# Designing a nanobody against a RelE/ParE family toxin

The target is a bacterial type II toxin-antitoxin system toxin of the RelE/ParE family: MKKLTPDVRRKVAAAILTLEEDPRPNGCKKLKDRDGYRIRVGDYRVIYEVFDRQLLVSVIELGHRSDVYD

The starting nanobody, numbered sequentially along its chain: QVQLQESGGGLVQAGGSLRLSCAASGGTISTYAMAWFRQAPGKAREFAAGINRNGDGTDYEDSVKGRFTISRDNAKNTMYLQMNSLKPEDTAVYYCAAIESSRGLYRLPAELYDYWGKGTQVTVSS

In silico complex, binder last:
Amino acid sequence: MKKLTPDVRRKVAAAILTLEEDPRPNGCKKLKDRDGYRIRVGDYRVIYEVFDRQLLVSVIELGHRSDVYD
Amino acid sequence: QVQLQESGGGLVQAGGSLRLSCAASGGTISTYAMAWFRQAPGKAREFAAGINRNGDGTDYEDSVKGRFTISRDNAKNTMYLQMNSLKPEDTAVYYCAAIESSRGLYRLPAELYDYWGKGTQVTVSS
């Protein structure tokens, strides 16, 4: 996985912190093959799960769009 | 500004137990999500356990679930990792990590944590 530049890291971190308050923002998508959601921040996607009853958020993955996984 | 320091590592025989501590200074941990990561020789740093700022949300990597317990005591400004039924595969440097959280965040990829300790060595002999 590519290292994040400081600017991208700041943007990704800010987006994740916003998920704590609004875990299903405009632009999020529910995943087809697994539990959880995806949002995009620049060229990165953030895969996360939400536990509404306890108001918990877990960020599972951070992936770059240019990375190809089969 | 938070500075983290791990302690409690050491040499232990398989089947034994250790309790790691992560003491914070320069700020309170009460607004931070925290985690333990570990790095075995020749391997990438891996998530082991995470805990939200209030202590009521936790997660564990599958290989440690049921054996490790993460906890925190915000009044003492310290996070803990109780490690039971230790195996040689648990041999690693253990790092604590922290990031400010407004509510229920309890697990992030390693790249996103802001503050890290210097690590404490855990060696499990057979």

All structures and binding outcomes here are computed predictions, with no experiments behind them.

Round 1. The starting design, our template, gets leucine in place of Ser101 and serine in place of Pro109, both in CDR3. Ser101 hydrogen-bonds to the target's Glu20, while Pro109 rests against its Val59 and Glu61. The pair weakens predicted binding, and no reliable pose emerges. Leucine cannot make that hydrogen bond and serine loosens the loop, so either could be responsible.

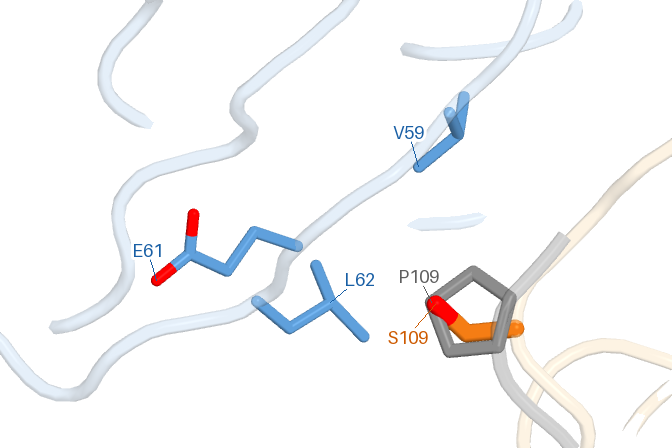
Serine in place of Pro109 near Val59, Glu61 and Leu62, with the old side chain gray, the new one orange and target residues blue. Throughout, dashed lines are the polar contacts of just the one model drawn; only those that persist from model to model count as bonds in the text.

Round 2. Next come leucine in place of Gly104 and glutamate in place of Leu108. The glycine's backbone hydrogen-bonds to the target's Glu20 and Val57, and Leu108 lies against its Ile16 and Val59. Following these mutations, predicted binding is reduced. The pose is uncertain, but crowding the loop or putting a charge on a greasy patch could explain the loss.

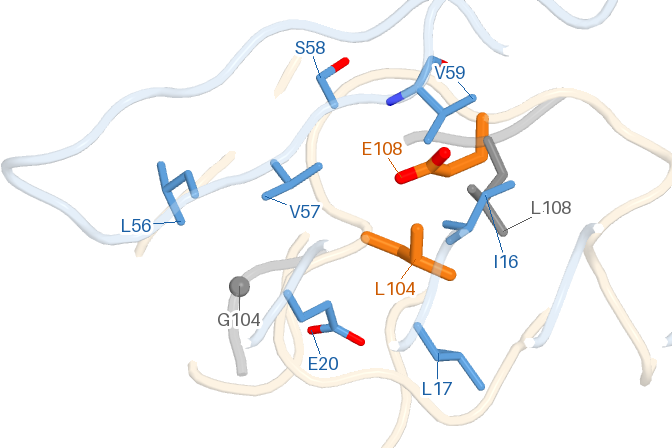
Leucine at 104 and glutamate at 108, overlaid on the template's pose near target Ile16, Glu20, Val57 and Val59.

Round 3. This round puts arginine in place of Gly104, with its two backbone links, and asparagine in place of Asp114, which forms a salt bridge with the target's Arg9. The predicted effect is unfavorable, and the binder finds no settled position. Asparagine gives up the charge pairing, while arginine may be too bulky for the glycine's spot.

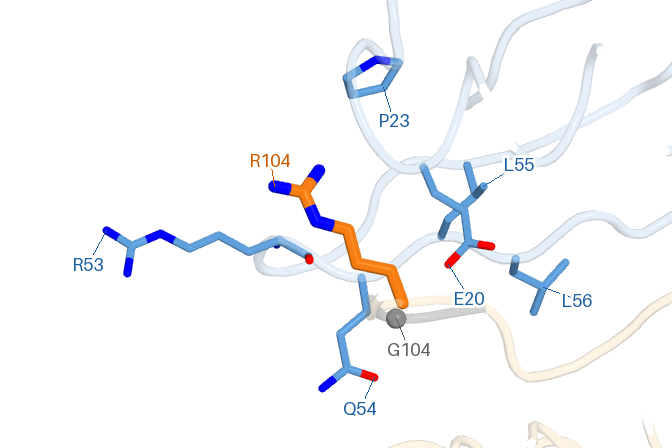
Arginine in place of Gly104 near target Glu20, Gln54, Leu55 and Leu56.

Round 4. Leucine in place of Gly104 now comes with tyrosine in place of Pro109, changing residues that touch the target's Glu20, Val57, Val59 and Glu61. The binder shows a predicted loss in affinity relative to the template, with no dependable pose. Glycine and proline both shape backbones, so the loop may need one or both to fit.

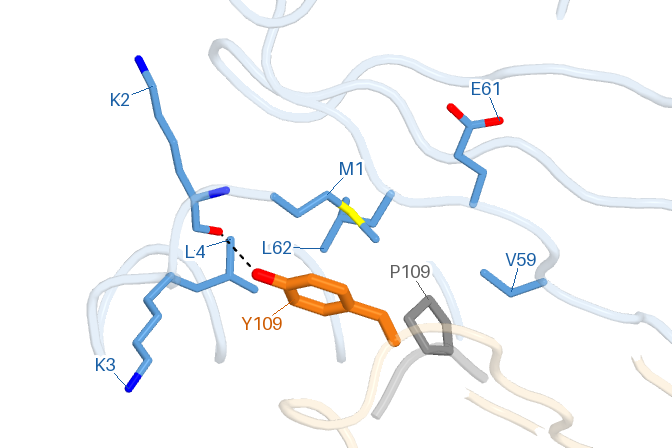
Tyrosine in place of Pro109 near target Met1, Leu4, Val59 and Glu61.

Round 5. Tryptophan goes in place of both Leu112 and Tyr113. The leucine nestles against the target's Val12 and Leu62, and the tyrosine's backbone hydrogen-bonds to its Arg9. With these built in, the target is expected to find the binder a looser partner. No convincing complex forms, perhaps because the added bulk does not fit.

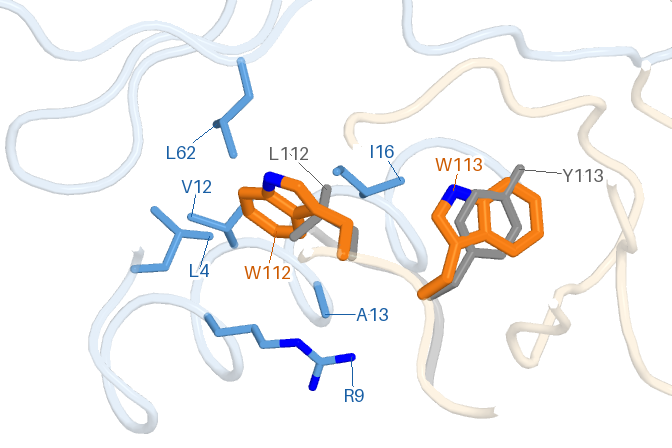
Tryptophans at 112 and 113, overlaid on the template's pose near target Arg9, Val12 and Leu62.

Round 6. Here we examine asparagine in place of Asp56, a CDR2 residue with no lasting target contact, and threonine in place of Leu108, which touches the target's Ile16 and Val59. Predicted binding is diminished, and the pose is unresolved. As with glutamate in round 2, a more polar residue may cover that patch poorly. The starting design remains the template.

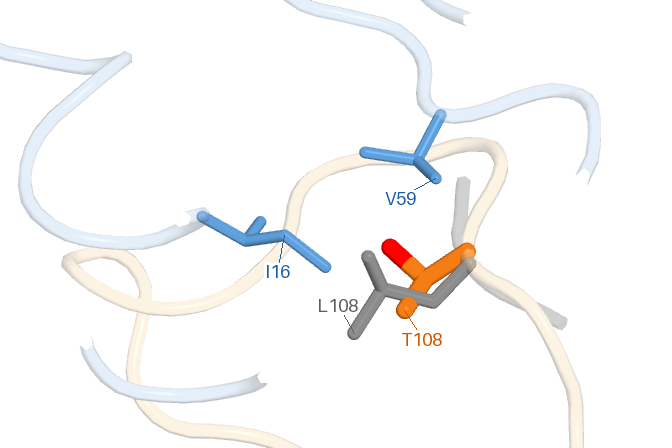
Threonine in place of Leu108, overlaid on the template's pose near target Ile16 and Val59.

Round 7. The mutations are leucine in place of Ala33 in CDR1 and phenylalanine in place of Tyr106 in CDR3. Ala33 makes no regular contact, whereas Tyr106 lies across the target's Phe51, Leu56, Val57 and Ser58, bonding backbone to backbone with Val57. Together they greatly improve predicted binding and become part of the template. Phe106 now sits against the target's Ile16, Leu17, Glu20 and Val57, between helix and strand. The binder's Asp59 and Leu105 gain contact with the target's Leu56, while Ser101 and Ser102 lose some hydrogen bonds and Ser102 makes a new one to Glu20. Dropping the hydroxyl plausibly lets the ring enter this largely nonpolar groove, though Leu33, still without steady contact, could help indirectly.

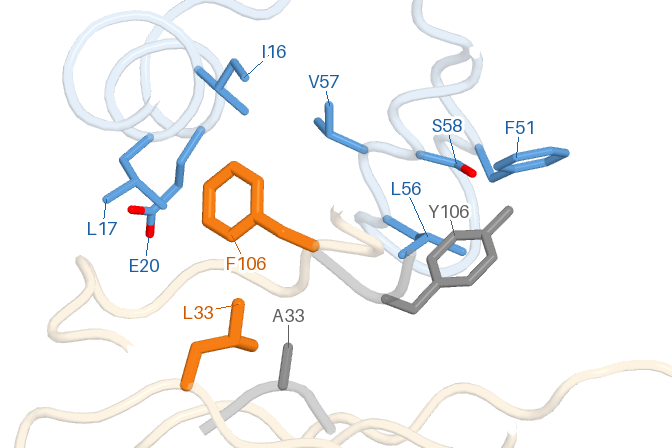
Phenylalanine at 106 and leucine at 33, with target Ile16, Leu17, Glu20, Phe51 and Val57.

Round 8. Tyrosine in place of Phe106, the residue in the groove, is paired with proline in place of Asp114, the partner of the target's Arg9. Following these mutations, predicted binding is sharply reduced and no trustworthy pose remains. The restored hydroxyl may be hard to bury, though the salt bridge is also removed.

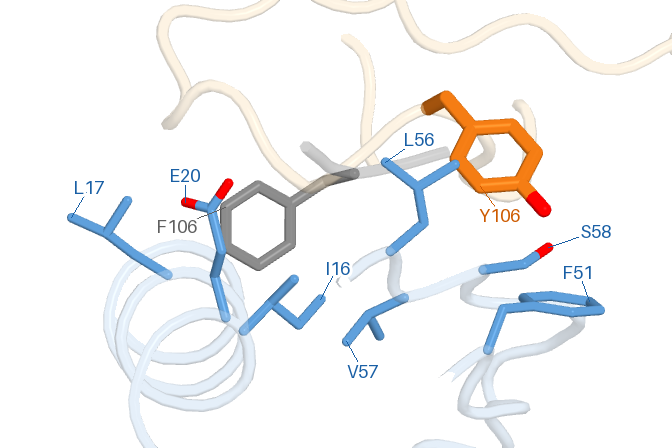
Tyrosine in place of Phe106 near target Ile16, Leu17, Glu20 and Val57.

Round 9. Now it is isoleucine in place of Phe106, in the groove, and tyrosine in place of Glu111, which touches the target's Met1. The predicted effect is about neutral, so the template stays. The pose shifts, with Ile106 meeting the target's Phe51, Leu56 and Ser58 and bonding to the Val57 backbone. Tyr111 reaches the target's Met1, Leu4 and Leu62 and hydrogen-bonds to Arg9 and Leu62. These new contacts may offset leaving the groove.

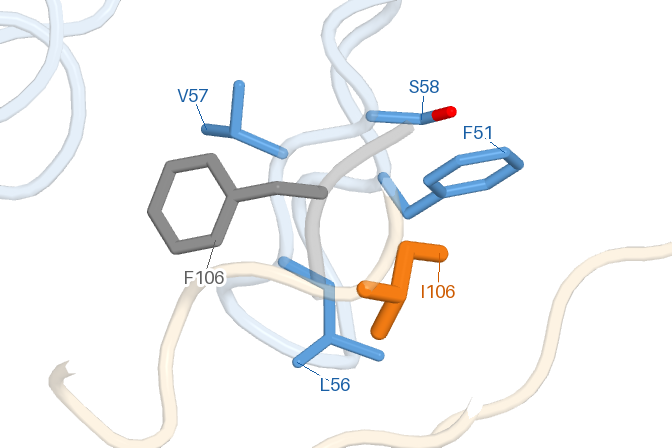
Isoleucine in place of Phe106 near target Phe51, Leu56, Val57 and Ser58, with the old binder overlaid on the new pose.

Round 10. Proline in place of Ser102 accompanies tyrosine in place of Phe106. The serine hydrogen-bonds to the target's Glu20 and the backbone of its Leu17, next to the phenylalanine's groove. The binder shows a large predicted loss in affinity and cannot be placed with confidence. Tyrosine is the common factor with round 8, although proline also removes the serine's hydrogen bonding.

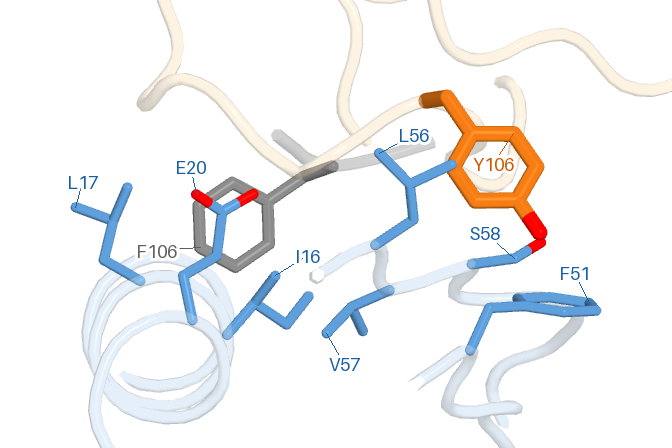
Tyrosine in place of Phe106 beside target Ile16, Leu17, Glu20 and Val57.

Round 11. This round brings arginine in place of Ser102, bonded to the target's Leu17 and Glu20, and tryptophan in place of Tyr113, which now only grazes its Arg9. The target is expected to find this binder a tighter partner, and both mutations are kept. Arg102 forms a salt bridge with the target's Glu21, Trp113 still just brushes Arg9, and the binder's Leu112 gains contact with Leu62. The charge pair is the likeliest explanation, though it is not tested alone.

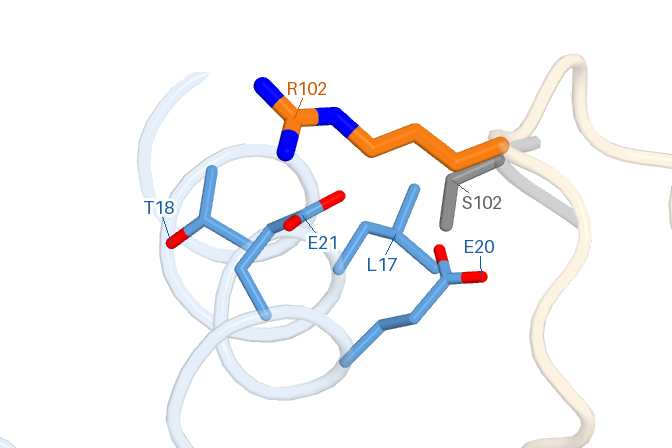
Arginine in place of Ser102 near target Leu17, Glu20 and Glu21.

Round 12. Here we examine methionine in place of Leu105 and glutamate in place of Pro109. The leucine leans on the target's Leu56 and pairs backbones with its Val57, and the proline touches its Val59. Predicted binding is greatly diminished, with no clear pose. Methionine is the milder swap, so losing the rigid, nonpolar proline is the stronger suspect, consistent with rounds 1 and 4.

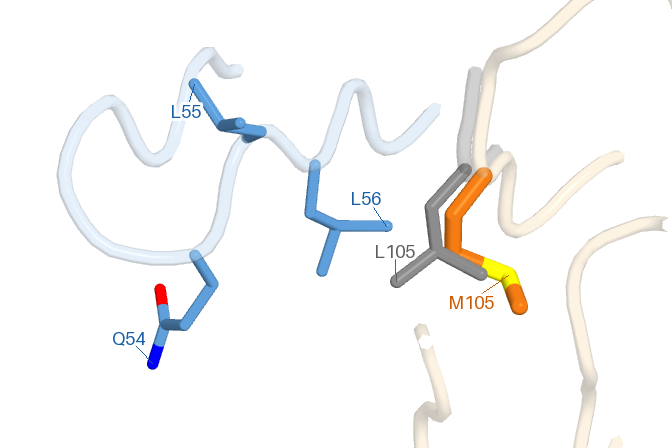
Methionine in place of Leu105, overlaid on the template's pose near target Gln54, Leu55 and Leu56.

Round 13. The binder gets serine in place of Arg53, a CDR2 residue with no persistent contact, and proline in place of Asp114, which pairs with the target's Arg9. This improves predicted binding, and both enter the template. Ser53 makes no steady contact either, Pro114 only skims Arg9, and the binder's Ile99 now meets the target's Leu17. These contacts do not readily explain the gain. Still, the salt bridge appears dispensable here, which points toward tyrosine as the trouble in round 8.

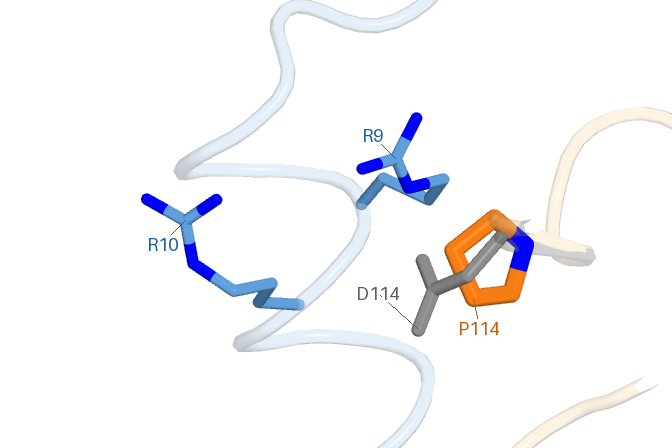
Proline in place of Asp114 near target Arg9 and Arg10.

Round 14. Next are valine in place of Asp59, a CDR2 residue against the target's Leu56, and phenylalanine in place of Leu112, against its Val12 and Leu62. Following these mutations, predicted binding is sharply reduced. Yet Val59 of the binder still touches Leu56, Phe112 adds the target's Ala13 and Ile16, and the binder's Leu108 gains the target's Val59. Extra contact evidently does not guarantee a better fit. The ring may be oversized, as tryptophan may be in round 5, or the aspartate may matter.

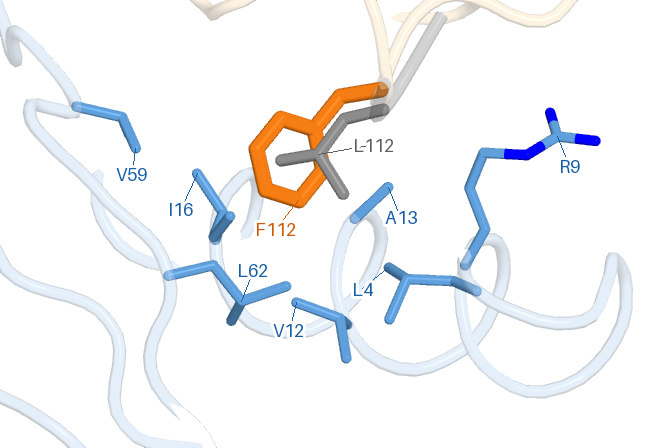
Phenylalanine in place of Leu112 among target Val12, Ala13, Ile16 and Leu62.

Round 15. Lysine goes in place of Thr31 in CDR1 and serine in place of Asn54 in CDR2, neither of which holds a contact with the target. The prediction is essentially no effect, and the template is unchanged. The new residues make no lasting contacts either, which probably explains why.

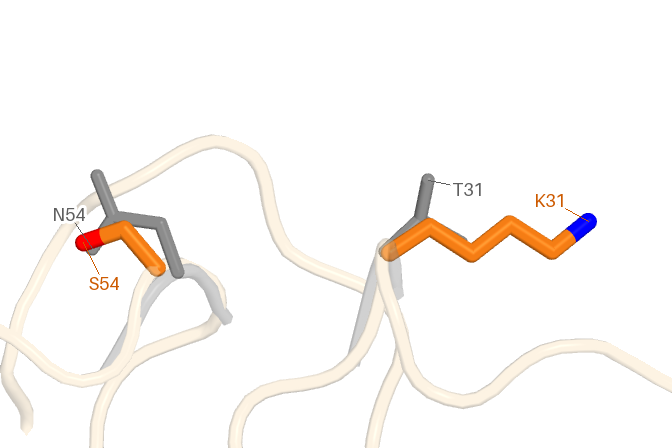
Lysine in place of Thr31 and serine in place of Asn54, with no target residue close enough to draw.

Round 16. Tyrosine goes in place of both Phe106 and Arg107. The phenylalanine fills the groove, while the arginine touches the target's Ser58 and bonds to the backbones of its Val57 and Val59. The binder shows a large predicted loss in affinity and has no credible pose. Tyrosine at 106 again accompanies a steep drop, although the mutation at 107 may contribute.

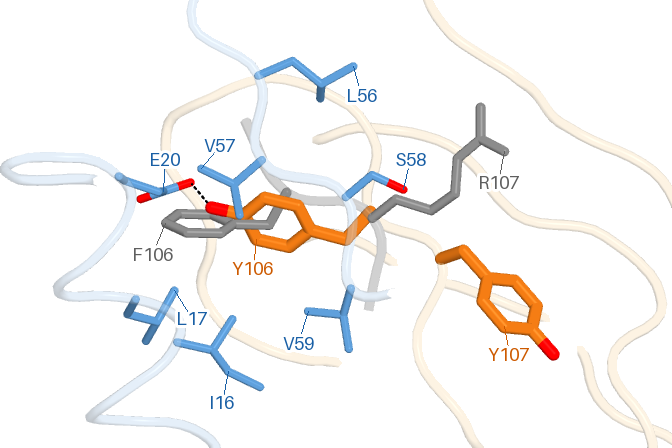
Tyrosines at 106 and 107 near target Ile16, Leu17, Val57, Ser58 and Val59.

The best design comes from round 13 and carries Leu33, Ser53, Arg102, Phe106, Trp113 and Pro114. Its interface is modelled with confidence, and its predicted binding is far better than the starting design's.

Final sequence: QVQLQESGGGLVQAGGSLRLSCAASGGTISTYLMAWFRQAPGKAREFAAGINSNGDGTDYEDSVKGRFTISRDNAKNTMYLQMNSLKPEDTAVYYCAAIESRRGLFRLPAELWPYWGKGTQVTVSS

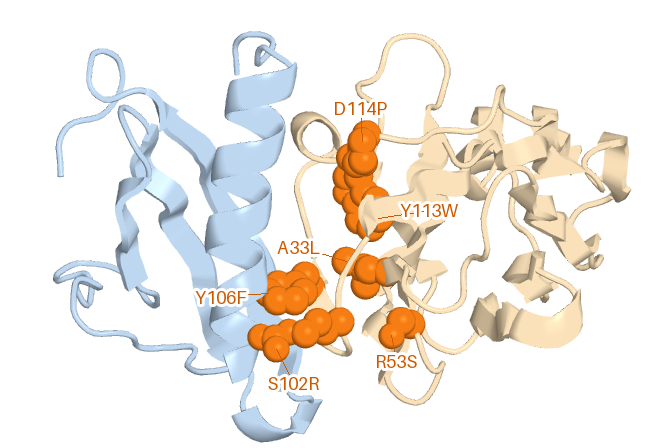
The final complex, with the target pale blue, the binder pale orange and side chains that differ from the start as orange spheres.

What does this target want? The predictions favor a CDR3 that runs along its strand, with binder positions 105 and 107 bonding to the backbones of the target's Val57 and Val59. They favor a nonpolar side chain at 106, particularly phenylalanine against the target's Ile16 and Leu17, and a positive charge at 102 facing its Glu21. They also favor keeping the binder's Gly104 beside the target's Glu20, Leu105 on Leu56, Pro109 on Val59, and Leu112 against Val12 and Leu62.

The mutations to avoid, by the same predictions, are tyrosine at 106, bulky residues at 104, polar ones at 108, any of the tested replacements for Pro109, and aromatic rings at 112. Every mutation here comes with a partner, so these single-position preferences remain inferences.